The target is a tRNA adenosine deaminase from Streptosporangiales, of which the sequence shown may be a single domain.

Target sequence: MSIFSAVFCRAADAWTGAETELDDATTIDDVADVMRDACGAAAEGTMVLVMEADDEWFAIVRVDDHSDPRVFLSDVRVVHENPVAALLLDSGEIDAPEEGEGSGQKPYPQPGGDFRLLDDLGTPASDLVSLTTSEGLLPGDVLADVAERAGFGDPLEALRL

Starting binder, a 63-residue minibinder: GFFERVRRKYQYLQELFQRRVRELRASRLSPEEKRRIYQFMQRALQKRVAAILRIVRAHLAAQ

Backbone model:
Amino acid sequence: MSIFSAVFCRAADAWTGAETELDDATTIDDVADVMRDACGAAAEGTMVLVMEADDEWFAIVRVDDHSDPRVFLSDVRVVHENPVAALLLDSGEIDAPEEGEGSGQKPYPQPGGDFRLLDDLGTPASDLVSLTTSEGLLPGDVLADVAERAGFGDPLEALRL
Amino acid sequence: GFFERVRRKYQYLQELFQRRVRELRASRLSPEEKRRIYQFMQRALQKRVAAILRIVRAHLAAQ
Repeated sequence: MSIFSAVFCRAADAWTGAETELDDATTIDDVADVMRDACGAAAEGTMVLVMEADDEWFAIVRVDDHSDPRVFLSDVRVVHENPVAALLLDSGEIDAPEEGEGSGQKPYPQPGGDFRLLDDLGTPASDLVSLTTSEGLLPGDVLADVAERAGFGDPLEALRL
Repeated sequence: GFFERVRRKYQYLQELFQRRVRELRASRLSPEEKRRIYQFMQRALQKRVAAILRIVRAHLAAQ
């Protein structure tokens, strides 16, 4: 699979991260279970899962303790071609986009989900929207910026190495 | 090994940056929008490289 995924767990004032696999996940609740298992005792705090597909898209799933998962997908169009991204539709927070008519340029990209899921982690909803709707910004660079603001930038880069 | 992965990651980030700069130059965006995006891309690259250097220093300290 060409999708990078990792869970970041905040305990006290420090983040730790581990690469993870979502091969067996079929619902968003399965993803939350993967996150809780990866975080262990830290699952009583904030857990953030990131997904990244090269320079095409990223996604974020956040769980706080046993709360319902909150999801963000940088470009909802990828759900038609990527089953891991399509899993996020199970959250009910993302609407699959309509396909374009074919002969003209379609509007891309289209972020979806909970735009406020990083408000208290350094990326207000307005920033998240502007970063993910700006033509030309690389999804991997946006993810790095978001991770730095939240405090898990170095663990992320270590796993991506 | 570790240092080869670092070298390859650095090369990849540089090549990706240059490819995206070429795409940005060819886009229909206004000059102001292009400058803003370029500055973001440049800062993002600098931040990722700085993180990699911190990871390298931690690796060397552990040896």

The site combines an acidic helical surface (Asp141, Asp145, Glu148, Asp154 and Glu157) with loops bearing Asp55, Leu137, Leu138 and Leu161. The binder meets it chiefly through two helices. All structures and outcomes here are computed, and statements about binding reflect predicted interface quality without experimental support.

## Step 1: positions 44 and 48

For this binder, p.Ala44Asp with p.Arg48Lys is predicted to hinder binding greatly. Both lie in the second helix. Ala44 rests against the target's Asp141, so aspartate here brings like charges together. Lys48 keeps the arginine's salt bridge to Asp141 but loses the one to the target's Glu157, along with packing on Ala144. Either replacement could be responsible.

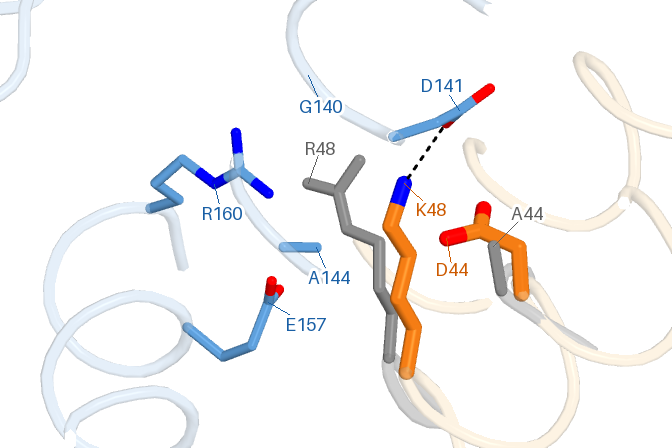
The replacements p.Ala44Asp and p.Arg48Lys near target Asp141, Ala144 and Glu157, with old side chains gray, new ones orange and target residues blue. Here and below, any dashes link polar atoms that lie close in one sampled model; a bond that most other predictions lack is treated as absent in the text.

## Step 2: position 47

Judged against the current lead, still the starting design, p.Lys47Arg confers essentially no change in predicted binding. From the second helix, Lys47 forms salt bridges with the target's Asp145 and Glu148. Arginine pairs only with Asp145 but packs against both, suggesting that either positive side chain suits this acidic patch. Lysine stays.

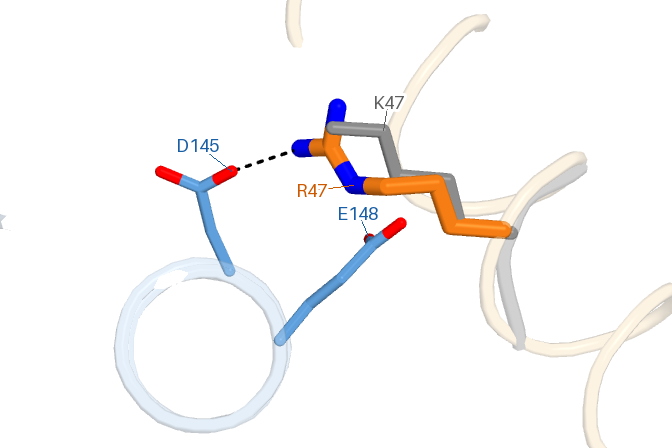
The replacement p.Lys47Arg beside target Asp145 and Glu148.

## Step 3: position 54

The p.Arg54Asn variant is expected to bind less strongly. Arg54, further along the second helix, forms a salt bridge with the target's Asp154, which the shorter, neutral asparagine hardly reaches. The loss of this pairing probably explains the decline.

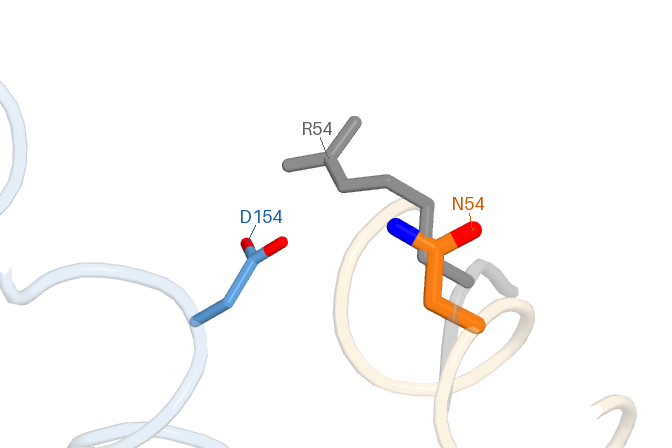
The replacement p.Arg54Asn beside target Asp154.

## Step 4: positions 19 and 54

The binder receives p.Arg19Tyr and p.Arg54Phe, and the computed outcome is a steep decline. Position 19, in the first helix, has no persistent target contact with either side chain. Phe54 lies against the target's Asp154 but cannot pair with its charge, and the binder's Arg20 loses its hydrogen bond to the backbone of target Gly136. Both losses may contribute.

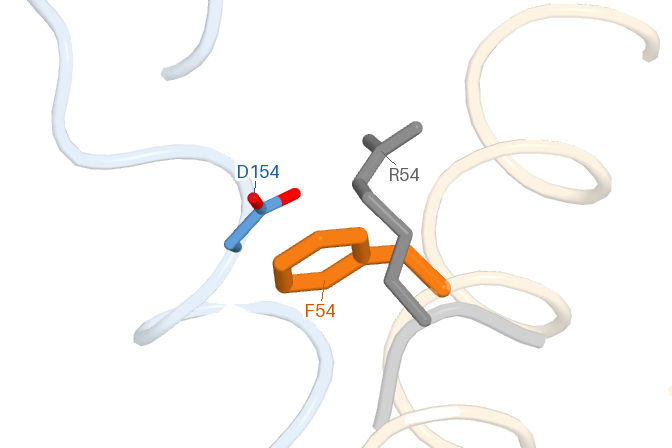
The replacement p.Arg54Phe beside target Asp154.

## Step 5: positions 15 and 47

Under p.Glu15Asn and p.Lys47Arg, modelled binding is about the same. Neither residue at position 15, in the first helix, engages the target consistently, while Arg47 again pairs with the target's Asp145 and gives up the salt bridge to Glu148. This agrees with step 2, and neither replacement is kept.

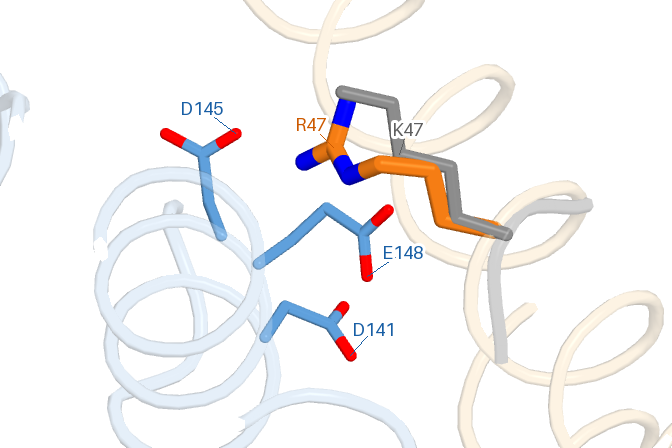
The replacement p.Lys47Arg near target Asp141, Asp145 and Glu148.

## Step 6: positions 48 and 54

The binder is altered by p.Arg48Phe and p.Arg54Gln, and its predicted grip loosens greatly. The original arginines pair with the target's Asp141, Glu157 and Asp154, and neither new side chain is charged. The variant cannot be placed reliably on the target, so its contacts are unknown and lost charge complementarity is only a plausible explanation.

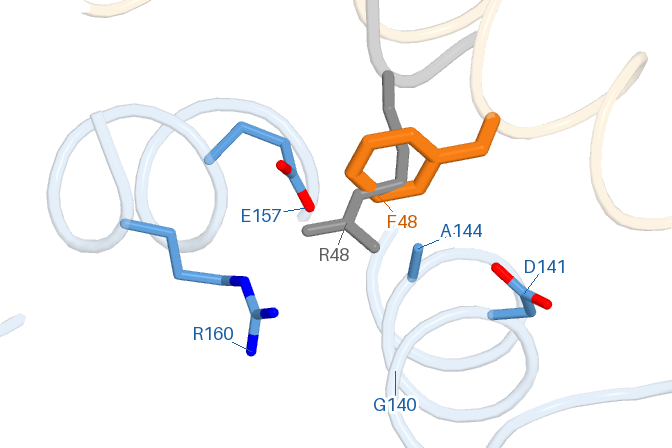
The replacement p.Arg48Phe near target Asp141, Ala144, Glu157 and Arg160.

## Step 7: position 16

The replacement p.Leu16Arg is predicted to help binding greatly. Leu16, in the first helix, packs against the target's Leu138. Arginine preserves this contact and adds salt bridges to the target's Asp55 and Asp141. Its long aliphatic stem apparently does the work of leucine, while its charged tip reaches acids that leucine could not use. This variant becomes the current lead.

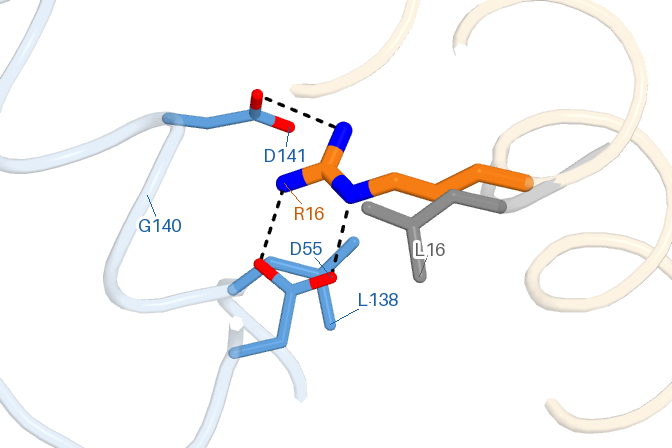
The replacement p.Leu16Arg among target Asp55, Leu138 and Asp141.

## Step 8: positions 47 and 51

Relative to the new lead, p.Lys47Glu with p.Ala51Leu confers diminished binding in the model. Glu47 carries the same charge as the target's Asp145 and Glu148, and the lysine's contacts with them disappear. One helical turn away, Leu51 extends the alanine's packing on target Glu157 to Asp154. Charge reversal is the likelier cause, although the effects are not separated.

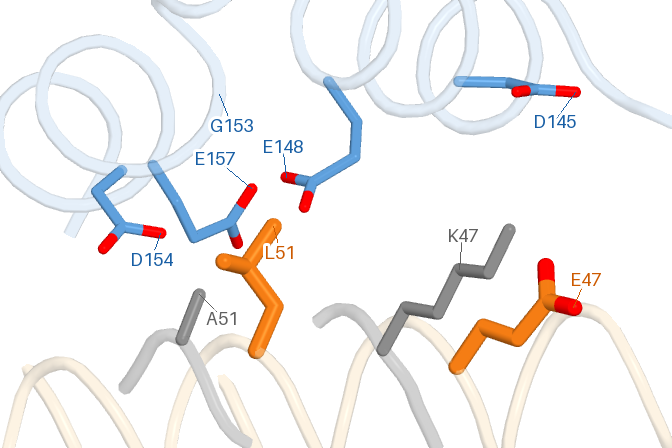
The replacements p.Lys47Glu and p.Ala51Leu near target Asp145, Glu148, Asp154 and Glu157.

## Step 9: positions 8 and 16

The variant carrying p.Arg8Ala and p.Arg16Gln is expected to bind far less strongly. Position 8, in the first helix, has no lasting target contact before or after. Gln16 still packs on the target's Leu138 and hydrogen-bonds to Asp55, but the salt bridges are gone. Together with step 7, this suggests that charge matters at position 16, though losing Arg8 may also play a part.

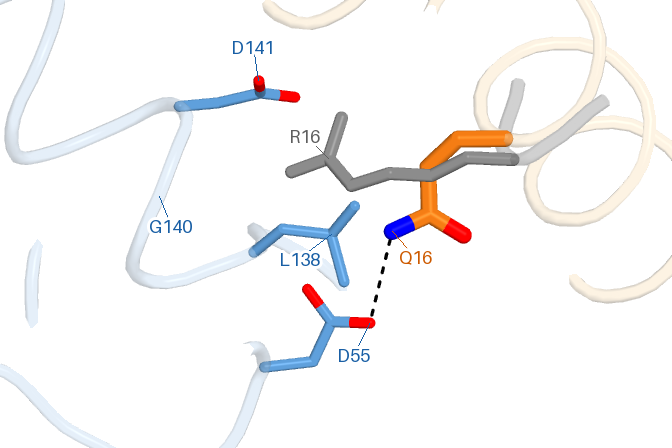
The replacement p.Arg16Gln among target Asp55, Leu138 and Asp141.

## Step 10: position 44

With p.Ala44Arg, the predicted outcome is a large decline. Where alanine touches only the target's Asp141, arginine also packs on Ala144 and forms salt bridges with Asp145 and Glu148. However, the binder's Lys47 loses its pairing with Asp145, and its Phe40 loses contact with target Val142. The larger side chain seems to crowd its neighbours, so even a complementary charge can be costly where space is limited.

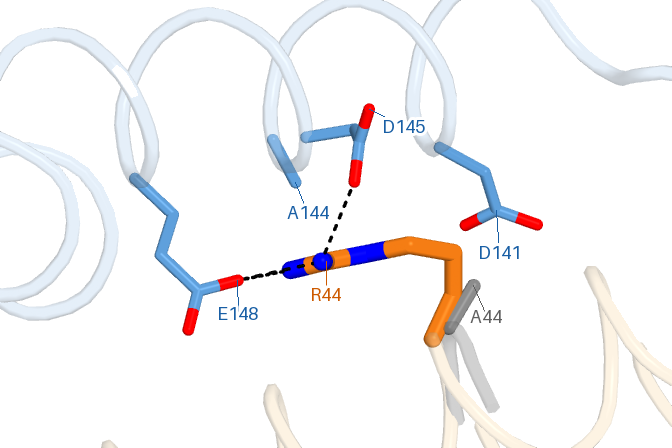
The replacement p.Ala44Arg near target Asp141, Ala144, Asp145 and Glu148.

## Step 11: positions 40 and 48

Under p.Phe40Trp and p.Arg48Asn, computed binding is much worse. Phe40, in the second helix, packs against the target's Leu131, Leu137, Asp141, Val142 and Asp145, whereas the bulkier tryptophan reaches only the leucines. Asn48 offers just a hydrogen bond to Asp141 in place of salt bridges to Asp141 and Glu157. Poorer fit and lost charge may both be involved.

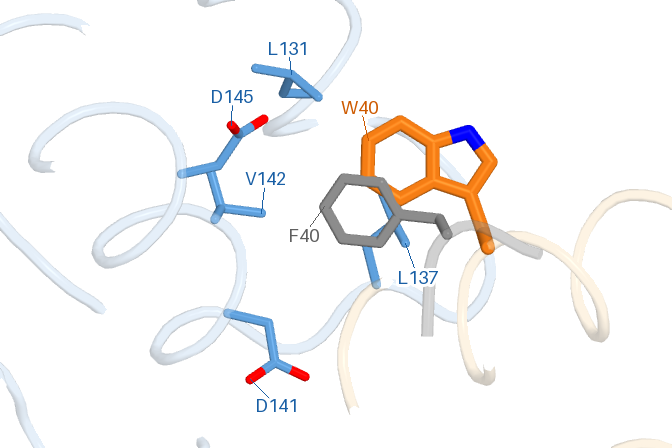
The replacement p.Phe40Trp near target Leu131, Leu137, Asp141, Val142 and Asp145.

## Step 12: positions 48 and 54

When the binder is altered by p.Arg48Lys and p.Arg54Glu, its modelled grip is much loosened. As in step 1, Lys48 pairs with the target's Asp141 but not Glu157, perhaps because lysine lacks arginine's broad guanidinium group. Glu54 no longer holds on to the target, as would be expected of an acid facing Asp154.

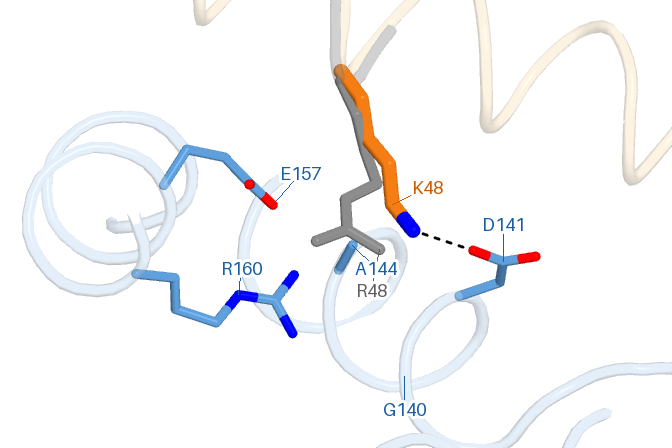
The replacement p.Arg48Lys near target Asp141, Glu157 and Arg160.

## Step 13: positions 44 and 54

For this binder, p.Ala44His with p.Arg54Ile is predicted to hinder binding severely. No dependable bound arrangement emerges, so new contacts cannot explain the result. Histidine adds bulk where alanine sits against the target's Asp141, and isoleucine cannot form the salt bridge to Asp154, which recalls steps 10 and 3 respectively.

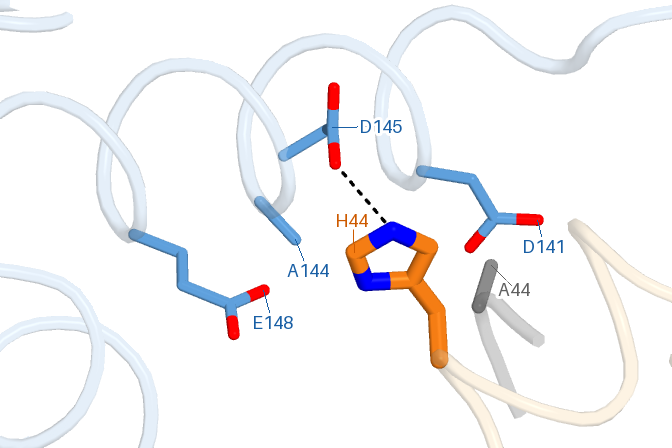
The replacement p.Ala44His near target Asp141, Ala144, Asp145 and Glu148.

## Step 14: positions 37 and 40

Judged against the current lead, p.Ile37Val with p.Phe40Val confers improved predicted binding. Both shrink hydrophobic side chains in the second helix. Position 37 shifts from the target's Gly136 and Leu137 to Glu135, while Val40 gives up most of the phenylalanine's contacts and sits on Gly136 and Leu137. Elsewhere, the binder's Arg5, Met41 and Ile52 gain packing as Arg20, Lys47 and Arg48 lose some. The helix may settle more comfortably against the loop, but the contacts do not clearly explain the gain. Both valines are carried forward.

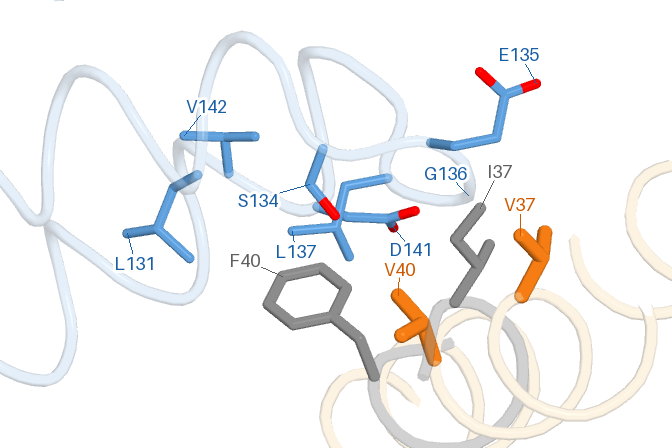
The replacements p.Ile37Val and p.Phe40Val near target Leu131, Glu135, Gly136 and Leu137.

## Step 15: positions 20 and 54

The variant with p.Arg20Tyr and p.Arg54His is expected to bind about as strongly as the lead. In the first helix, Tyr20 keeps the packing on target Leu138 and exchanges a hydrogen bond to the Gly136 backbone for one to Asp55. His54 hydrogen-bonds to the target's Asp154 in place of the salt bridge. Each may be an adequate substitute, or a gain may offset a loss. The lead is unchanged.

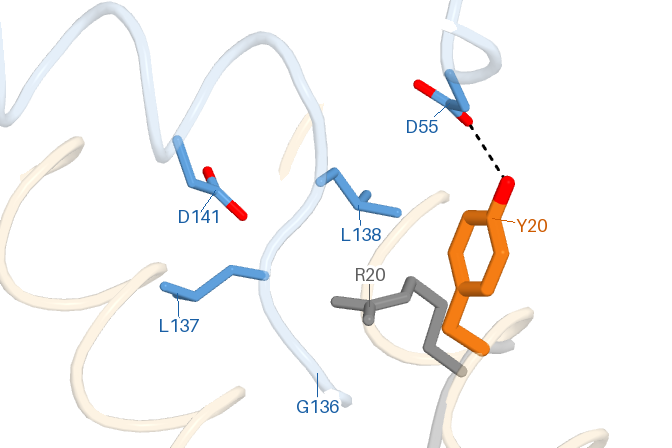
The replacement p.Arg20Tyr near target Asp55, Gly136 and Leu138.

## Step 16: positions 9 and 51

The binder receives p.Lys9Arg and p.Ala51Val, and the computed outcome is an improvement. In the first helix, Lys9 packs on the target's Leu161 and hydrogen-bonds to the backbone of Arg160. Arg9 loses that bond but keeps the packing and forms a salt bridge with Glu157, despite the nearby positive charge of Arg160. Val51 extends the alanine's packing on Glu157 to Asp154. The binder's Arg48 also gains a hydrogen bond to the backbone of target Gly140, and its Arg54 a salt bridge to Glu148. The credit belongs to the pair, and both are kept.

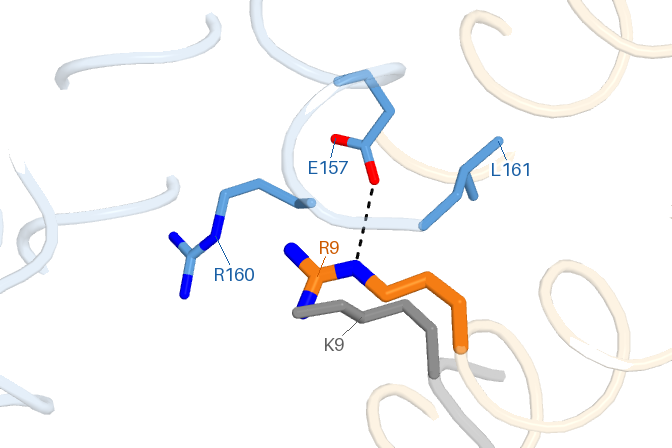
The replacement p.Lys9Arg near target Glu157, Arg160 and Leu161.

## The resulting design and what the target asks of a binder

The best design carries p.Lys9Arg, p.Leu16Arg, p.Ile37Val, p.Phe40Val and p.Ala51Val. It is predicted to bind far better than the starting binder, and its interface is modelled with confidence.

Final sequence: GFFERVRRRYQYLQERFQRRVRELRASRLSPEEKRRVYQVMQRALQKRVAVILRIVRAHLAAQ

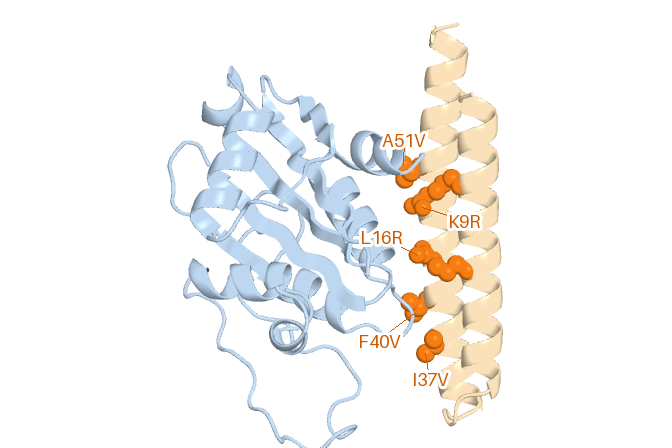
The final complex, with the target pale blue, the binder pale orange and side chains that differ from the start as orange spheres.

The predictions favor long, positive side chains facing the target's acids. The clearest case is the binder's Arg16, which in the final complex pairs with target Asp55 while packing on Leu138. Binder Arg48 spans Asp141 and Glu157, Arg9 also reaches Glu157, and lysine or arginine at position 47 meets Asp145. Position 54 is well served by arginine opposite Asp154, although histidine is tolerated alongside Tyr20.

Among these charges, the predictions favor compact nonpolar residues: alanine at binder position 44, valines together at 37 and 40 against the target loop from Glu135 to Leu137, and valine at 51 in the company of Arg9. They disfavor enlarging position 44, even with a positive residue. Designs that place acids at 44, 47 or 54, or give up arginine at 48, also fare poorly in the models, although each of those replacements is seen only in combination with another.